# A nanobody against a DUF6883 domain from Entotheonella

The target, a DUF6883 domain-containing protein from Entotheonella, possibly a single domain of it: MKLPEGEKAMIPEGKLRNYCLNESHPRGRNKARVFRRALGVTADNPQLLERLIRQSAVEGDAVVLRQDAYGIYYRVELEVEGLHQRERLRTLWIIRHDEEVPRLISAFIV

The starting binder, a nanobody of 123 residues: QVQLQESGGGLVQPGGSLRLSCAASGDISSILAMGWYRQAPGHQRELVAVKREYGPAGYTESVKGRFTISRDNARKMVYLQMNSLKPEDTAVYYCNAVYISKRGGRPVVRMYWGQGTQVTVSS

Computed backbone of the complex, before any changes:
């Protein structure tokens, strides 16, 4: 199953630089370091990760995780070619009940 | 208010199939999504499947490929076709709806639940 409306997926402002690739983030720093080691991507060069995230939104295999009053939450996985080996990119999304397009919550290498 | 009534539960052997139905009534012109949750004894209620008014269905990992949710929007019905049933699928299954209600003329998103229907998978 594919993420609904994935071709129109939205990446919130600052999500990549300030969270996914922020090696000083309290909760995300280890995952950000893995992005650097596995893909060569850092906050200074986020464009490859953005392209992979948008690719995951269109091509990745999606499952529903949960629903609450805010929206429906999806997990998407995509295999990607890393610097040294193939890696598995996991992206997490919400589709708010009053919206139609997925919004990125987080991304990391599993 | 939206009212939800489930039917179709029962006892079935492993590998068998059941089809659950849920009828929505009341002010249902604003239903955004319908779905199914389940709760086994000693466990939290968990999402099984969800279907927005338009677009593809969503499933949790444990039921993907075995369960199919569908909607009949004209009849305000949602269904869950459950195939290849396992003892781990034993639970009370609840219909769920997400809808817009008005409060003082302002739209508010609300969630409602049915009373549940028992599904038991055992030999």
């Amino acid at each position: 199953m594919k993420l609904p409306e994935g071709e129109k997926a939205m990446i919130p402002e600052g999500k990549l630089r300030n969270y996914c690739l922020n090696e000083s983030h309290p909760r995300g720093r280890n995952k950000a370091r893995v992005f650097r080691r596995a893909l060569g991507v850092t906050a200074d060069n986020p464009q490859l990760l953005e392209r992979l995230i948008r690719q995951s939104a269109v091509e990745g295999d999606a499952v529903v995780l949960r629903q609450d009053a805010y929206g429906i939450y999806y997990r998407v996985e995509l295999e990607v070619e890393g610097l040294h080996q193939r890696e598995r990119l996991r992206t997490l999304w919400i589709i708010r009940h009053d919206e139609e397009v997925p919004r990125l919550i987080s991304a990391f290498i599993v | 208010q939206v009212q939800l009534q489930e039917s179709g539960g029962g006892l079935v052997q492993p590998g068998g199939s059941l089809r659950l139905s849920c009828a929505a009534s009341g002010d249902i012109s604003s239903i955004l999504a319908m779905g199914w949750y389940r709760q086994a004894p000693g466990h939290q209620r968990e999402l099984v499947a969800v279907k927005r008014e338009y677009g593809p269905a969503g499933y949790t990992e444990s039921v993907k490929g075995r369960f199919t949710i569908s909607r009949d929007n004209a009849r305000k019905m949602v269904y869950l076709q459950m195939n290849s049933l396992k003892p781990e699928d034993t639970a009370v299954y609840y219909c769920n709806a997400v809808y817009i209600s008005k409060r003082g003329g302002r739209p508010v998103v609300r969630m409602y639940w049915g009373q549940g229907t028992q599904v038991t998978v055992s030999s």

The site combined strand residues of the target, including Val64, Arg66, Gln67 and Ile72, with its N-terminus and an acidic loop running from His97 to Glu100. The nanobody met it with its framework and all three binding loops, CDR1 to CDR3. Residues are numbered sequentially along each chain, without an antibody numbering scheme.

Every structure and verdict here came from computation, and no affinity was measured. In each round a script made one swap in the incumbent, the best design so far, and the variant was compared with it.

## CDR2 and CDR3 in the starting complex

In the first round, the variant with valine in place of Ala57 was predicted to be a much weaker binder than the incumbent. Ala57, in CDR2, had only grazed the target's Met1, and with valine the complex could not be placed with confidence. So slight a contact does not explain the loss, though a branched side chain may have disturbed the shape of the loop. Alanine stayed.

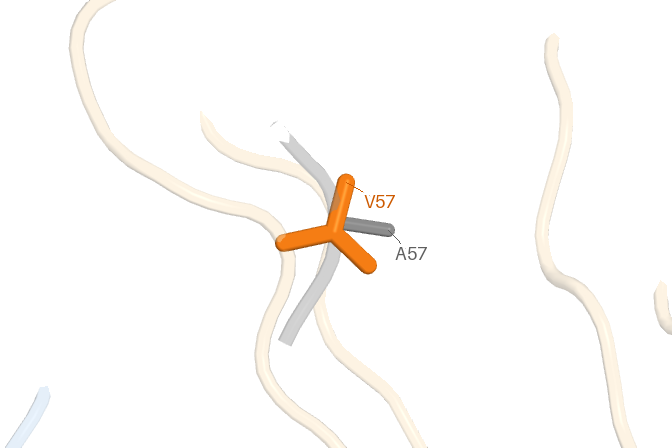
Valine in place of Ala57, laid onto the earlier design's pose, with no target residue near enough to draw; close-ups show the old side chain in gray, the new in orange and target residues in blue. The close-ups each come from a single predicted structure, whose polar contacts are dashed; some don't hold up in repeat predictions, and the text doesn't count them.

Next came aspartate in place of Val109, in CDR3, and my read is that it made no real difference to predicted affinity. The valine had brushed the target's Ala69 and His97, while the aspartate made no lasting contact. Those light touches apparently contributed little, and the incumbent was unchanged.

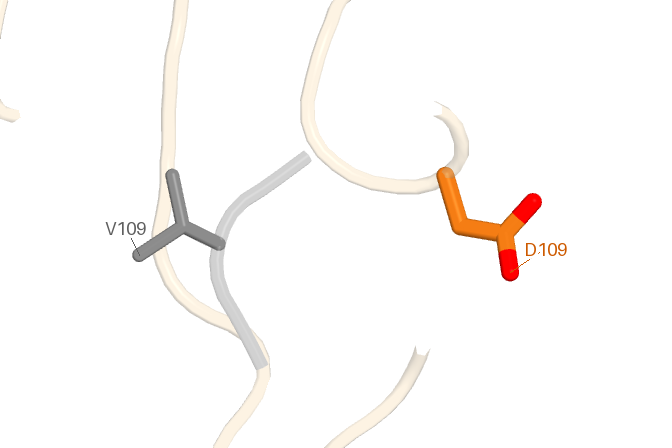
Aspartate in place of Val109, with the old binder laid onto the new pose and no target residue close enough to draw.

The variant with tyrosine in place of Val50 was predicted to bind far worse. This CDR2 valine had rested against the target's Val64 and Ile72, a good match of small hydrocarbon side chains. The tyrosine variant had no reliable pose, which suggests that the space could not take a large aromatic ring. Valine was retained.

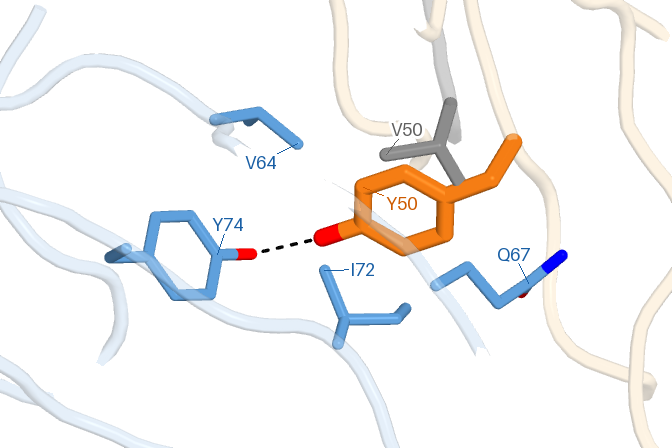
Tyrosine in place of Val50, with the target's Val64, Gln67, Ile72 and Tyr74.

With tyrosine in place of Gly58, also in CDR2, binding dropped sharply, per the model. The glycine had lain just within reach of the target's Met1 and Val64, and the variant's position on the target was uncertain. A glycine with few contacts can still matter, because having no side chain lets two backbones approach closely. That may have been its role here, and it stayed.

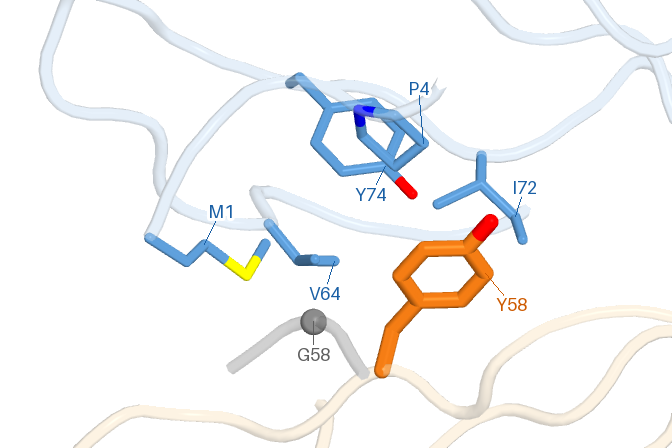
Tyrosine in place of Gly58, with the target's Met1, Pro4, Val64, Ile72 and Tyr74.

## CDR1 and CDR2, from Val64 to the acidic loop

The binder was then modified with threonine in place of Ala33, and its predicted affinity rose. This CDR1 alanine had scarcely reached the target's Gln67, whereas threonine formed a hydrogen bond with it. Threonine adds a hydroxyl and a methyl with little extra length, which plausibly suited a narrow space beside a glutamine amide. The variant became the incumbent.

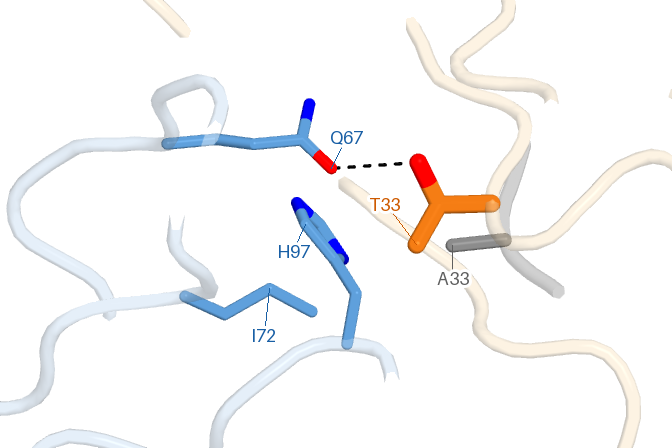
Threonine in place of Ala33, with the target's Gln67, Ile72 and His97.

Given proline in place of Gly58, the model expected greatly diminished binding. Proline pressed against the target's Met1, Val64 and Tyr74, far more contact than glycine had made, and the binder's Arg52 gained a hydrogen bond to the backbone of the target's His97. However, the binder's Leu47 came off the target's Arg66, its Val50 came off Val64, and its Tyr59 lost a backbone hydrogen bond with Val64. Proline's bulk and rigidity seem to have pushed the neighbouring contacts apart, and the swap was discarded.

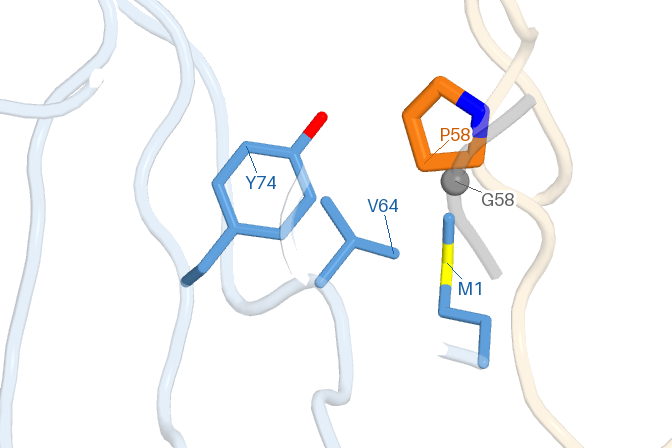
Proline in place of Gly58, with the target's Met1, Val64 and Tyr74.

The variant with glutamate in place of Leu32, in CDR1, was predicted to be about as effective a binder as the incumbent. Leucine had leaned on the target's His97. Glutamate gave that up and sat near the like charge of the target's Glu100, while the binder's Glu61 lost its packing against the target's Val63. These changes look unfavorable, so the contacts do not explain the tie. Leucine remained.

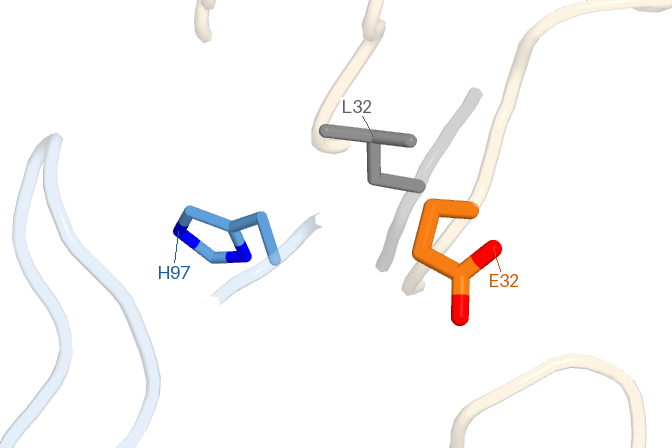
Glutamate in place of Leu32, with the target's His97.

Alanine in place of Gly58 meant a loss in predicted affinity, though a smaller one than with tyrosine or proline. The new methyl group met the target's Val64 and Tyr74, but the binder's Val50 again lost its hold on Val64. Since even a methyl carried a cost, the likeliest reading is that this position needed glycine's small size or its backbone freedom. Glycine was kept.

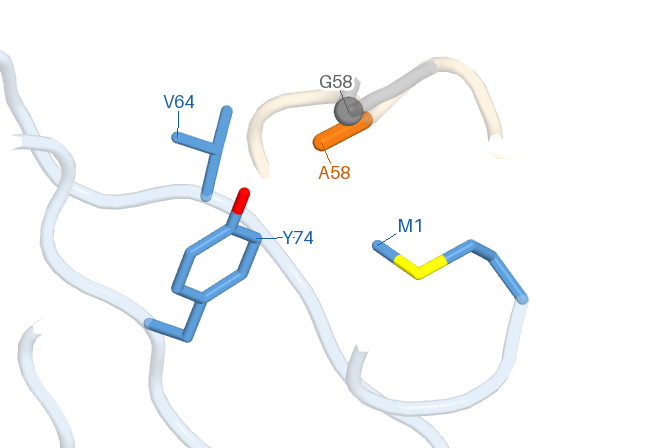
Alanine in place of Gly58, with the target's Met1, Val64 and Tyr74.

The variant with asparagine in place of Glu53, in CDR2, was expected to bind the target better. Neither residue made a persistent contact with it. Elsewhere, the binder's Val109 settled against the target's His97, while its Thr33 lost the hydrogen bond to Gln67 and its Glu61 lost packing against Val63. These shifts offer no clear explanation, although removing a negative charge may have eased longer-range repulsion from the target's acidic loop. This variant became the incumbent, with Thr33 carried along.

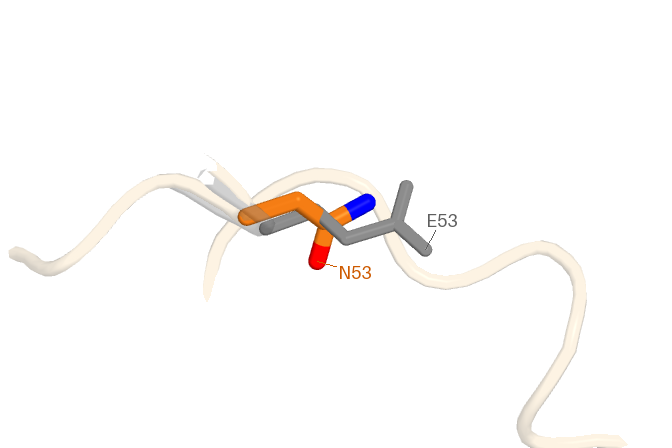
Asparagine in place of Glu53, with no target residue close enough to draw.

When histidine was tried in place of Thr33, binding dropped, per the model. In this incumbent the threonine only skimmed the target's Gln67, Ile72 and His97. Histidine packed against Ile72 and His97 and hydrogen-bonded to the latter, so it fared worse despite the added contact. Its ring may have been too large to fit without strain, and threonine stayed.

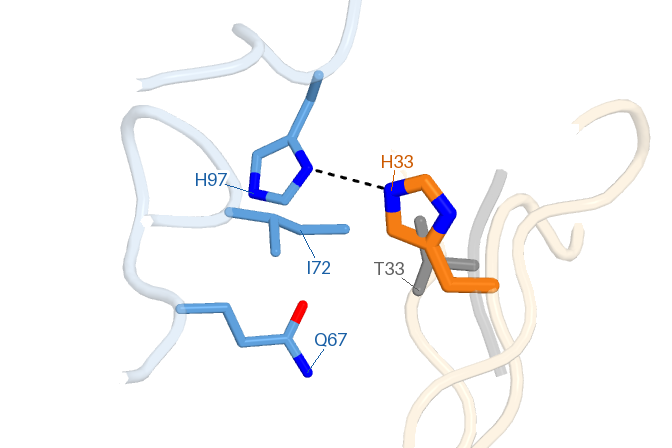
Histidine in place of Thr33, with the target's Gln67, Ile72 and His97.

## CDR3 and the residues facing Gln67 and His97

The next round put phenylalanine in place of Met111, in CDR3, and the computed affinity rose. Both side chains lay against the target's Gln67 and Asp68, and the binder's Asn96 lost its hydrogen bond to Gln67 in the variant. With the same partners before and after, the gain may have come from a closer fit: a flat, rigid ring can cover a surface while giving up less freedom than a flexible methionine. This became the incumbent.

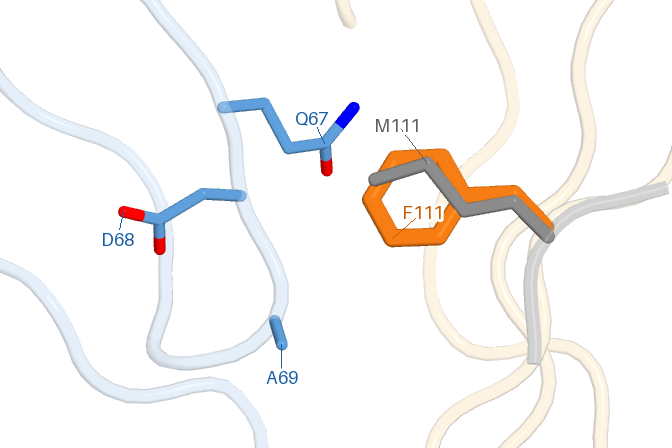
Phenylalanine in place of Met111, with the target's Gln67, Asp68 and Ala69.

Given lysine in place of Arg52, the model expected diminished binding. This CDR2 arginine had packed against the target's Ile72, hydrogen-bonded to the backbone of Glu99 and formed a salt bridge with Glu100. Lysine kept the first two and also reached the backbone of Arg96 and His97, but it lost the salt bridge.

The binder's Leu47 also left the target's Val64, while its Glu61, Asn96 and Val109 picked up contacts with Val63, Gln67 and Ala69, respectively. Arginine's longer reach and broad charged tip probably served the acidic loop better than a positive charge alone, and it was retained.

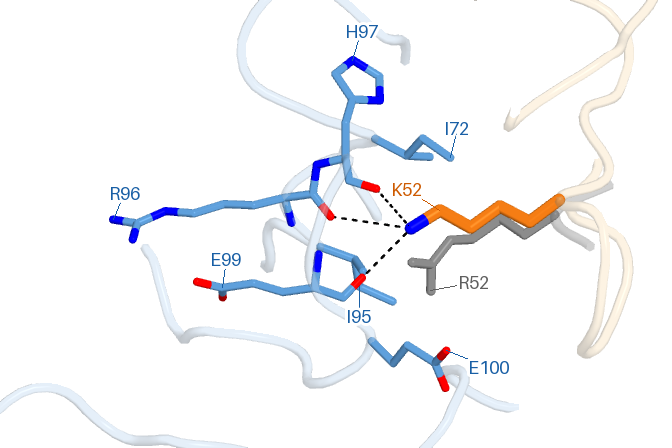
Lysine in place of Arg52, with the target's Ile72, Ile95, Arg96, His97, Glu99 and Glu100.

The variant with lysine in place of Thr33 was predicted to be a much weaker binder. Where threonine had lightly touched the target's Gln67 and Ile72, lysine packed against Ile72 and His97 and hydrogen-bonded to His97, much as histidine had. The binder's Leu32 lost its own contact with His97, although its Glu61 and Val109 gained packing against the target's Val63 and Ala69. Both larger residues had now fared worse, which points to limited room, and a partly buried charge may have added to lysine's cost. Threonine stayed.

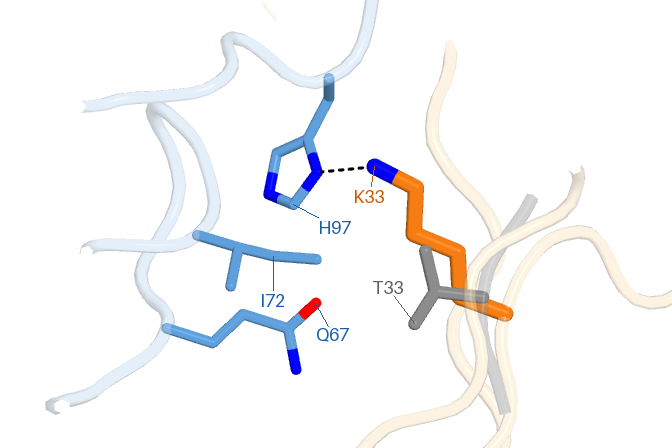
Lysine in place of Thr33, with the target's Gln67, Ile72 and His97.

Glycine in place of Arg106 made no real difference to the modelled affinity. Neither residue engaged the target consistently, so this part of CDR3 appeared to lie outside the working interface. The incumbent was unchanged.

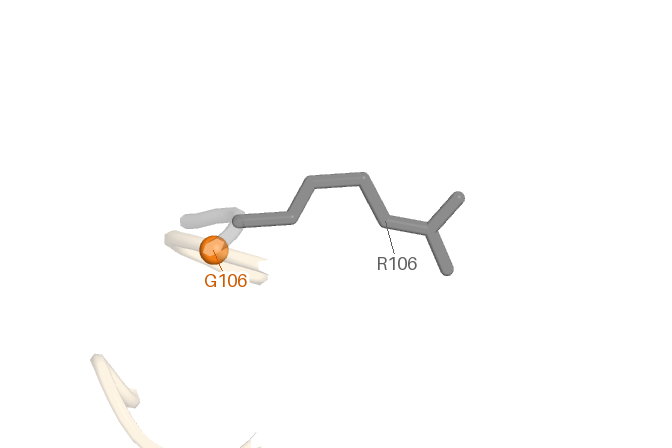
Glycine in place of Arg106, with no target residue close enough to draw.

The variant with aspartate in place of Phe111 was predicted to bind worse. The ring's packing against the target's Gln67 and Asp68 disappeared, and aspartate formed no stable contact in return. It is short and shares the charge of Asp68, either of which could have kept it away. Together with methionine's showing, this suggested a preference for a large nonpolar side chain, and phenylalanine was kept.

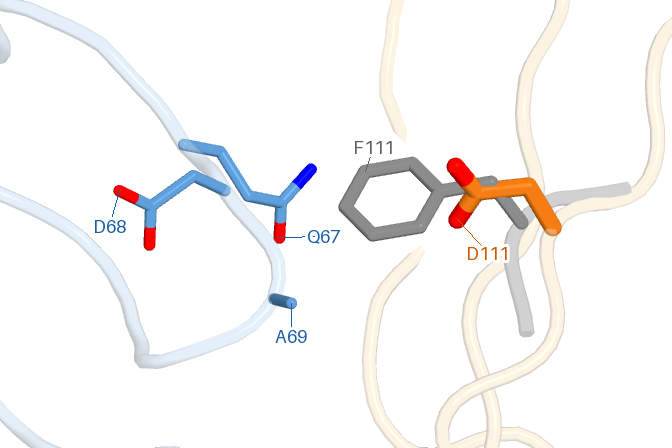
Aspartate in place of Phe111, with the target's Gln67, Asp68 and Ala69.

## CDR2 beside Glu100 and the N-terminus

With arginine tried in place of Gly55, binding held steady, per the model. Glycine had made no regular contact, whereas arginine formed a salt bridge with the target's Glu100. Meanwhile the binder's Leu47 and Val50 lost their packing on the target's Val64, and its Arg52 lost packing on Ile72. The new charge pair may simply have been offset by looser packing, and the swap was not adopted.

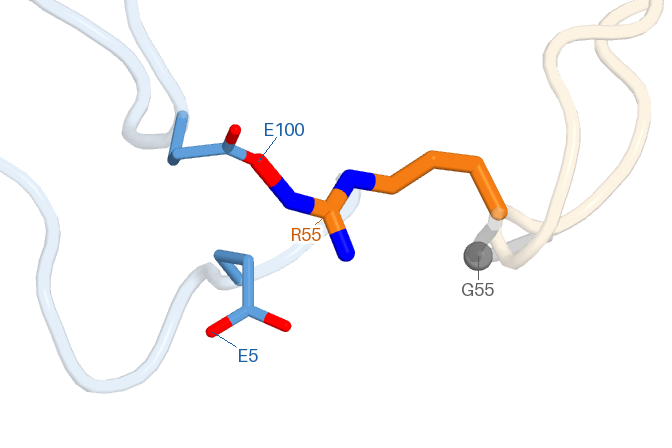
Arginine in place of Gly55, with the target's Glu5 and Glu100.

The binder was modified with tryptophan in place of Tyr59, and its predicted affinity stayed about the same. The backbone hydrogen bond with the target's Val64 survived, as it can when a swap changes only the side chain. The larger ring reached the target's Met1, but the binder's Leu47 and Val50 both came away from Val64. This looked like another even trade, and tyrosine stayed.

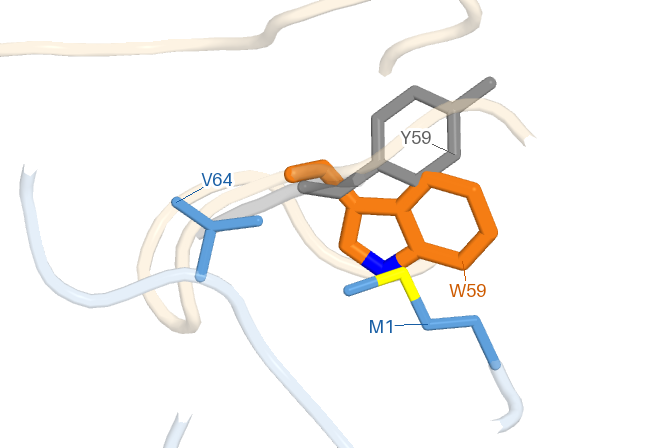
Tryptophan in place of Tyr59, with the target's Met1 and Val64.

## The whole interface

The best design carried threonine in place of Ala33, asparagine in place of Glu53 and phenylalanine in place of Met111. It was predicted to bind far better than the starting nanobody, though its modelled interface was only moderately certain.

Its sequence: QVQLQESGGGLVQPGGSLRLSCAASGDISSILTMGWYRQAPGHQRELVAVKRNYGPAGYTESVKGRFTISRDNARKMVYLQMNSLKPEDTAVYYCNAVYISKRGGRPVVRFYWGQGTQVTVSS

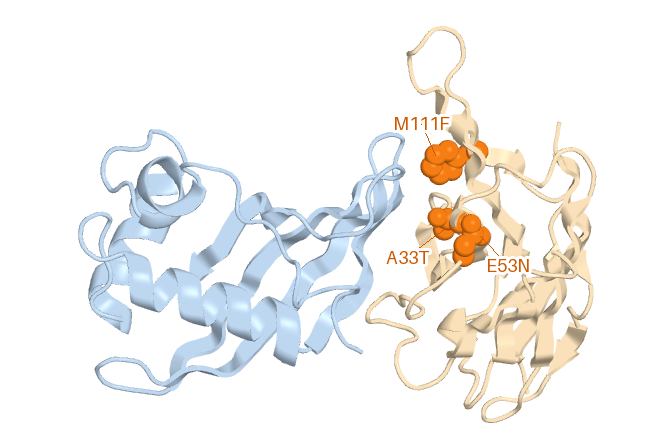
The whole final complex, with the target in pale blue, the binder in pale orange and the side chains that differ from the start as orange spheres.

## What the predictions favor against this target

The predictions favored a close fit around the target's Val64 and Ile72. On the binder, that meant a compact hydrophobic residue at position 50, alanine over valine at 57 and glycine at 58, beside the backbone hydrogen bond from position 59 to Val64. The binder's framework added Leu47 against the target's Val64 and Arg66, Tyr37 hydrogen-bonded to Gln67, and salt bridges from Glu61 to Arg75 and from Lys64 to Asp61, though none of these framework residues was varied.

Toward the target's Gln67 and acidic loop, the predictions favored a small polar threonine at binder position 33, an aromatic ring at 111, arginine at 52 to reach Glu100, and neutral asparagine over glutamate at 53. Positions 32, 55, 59, 106 and 109 each tolerated the one swap tried, without benefit.

The changes to avoid were added bulk at 50, 57 or 58, large side chains at 33, lysine at 52 and aspartate at 111. New contacts alone were a poor guide to predicted binding, especially when they came at the expense of packing on the target's Val64.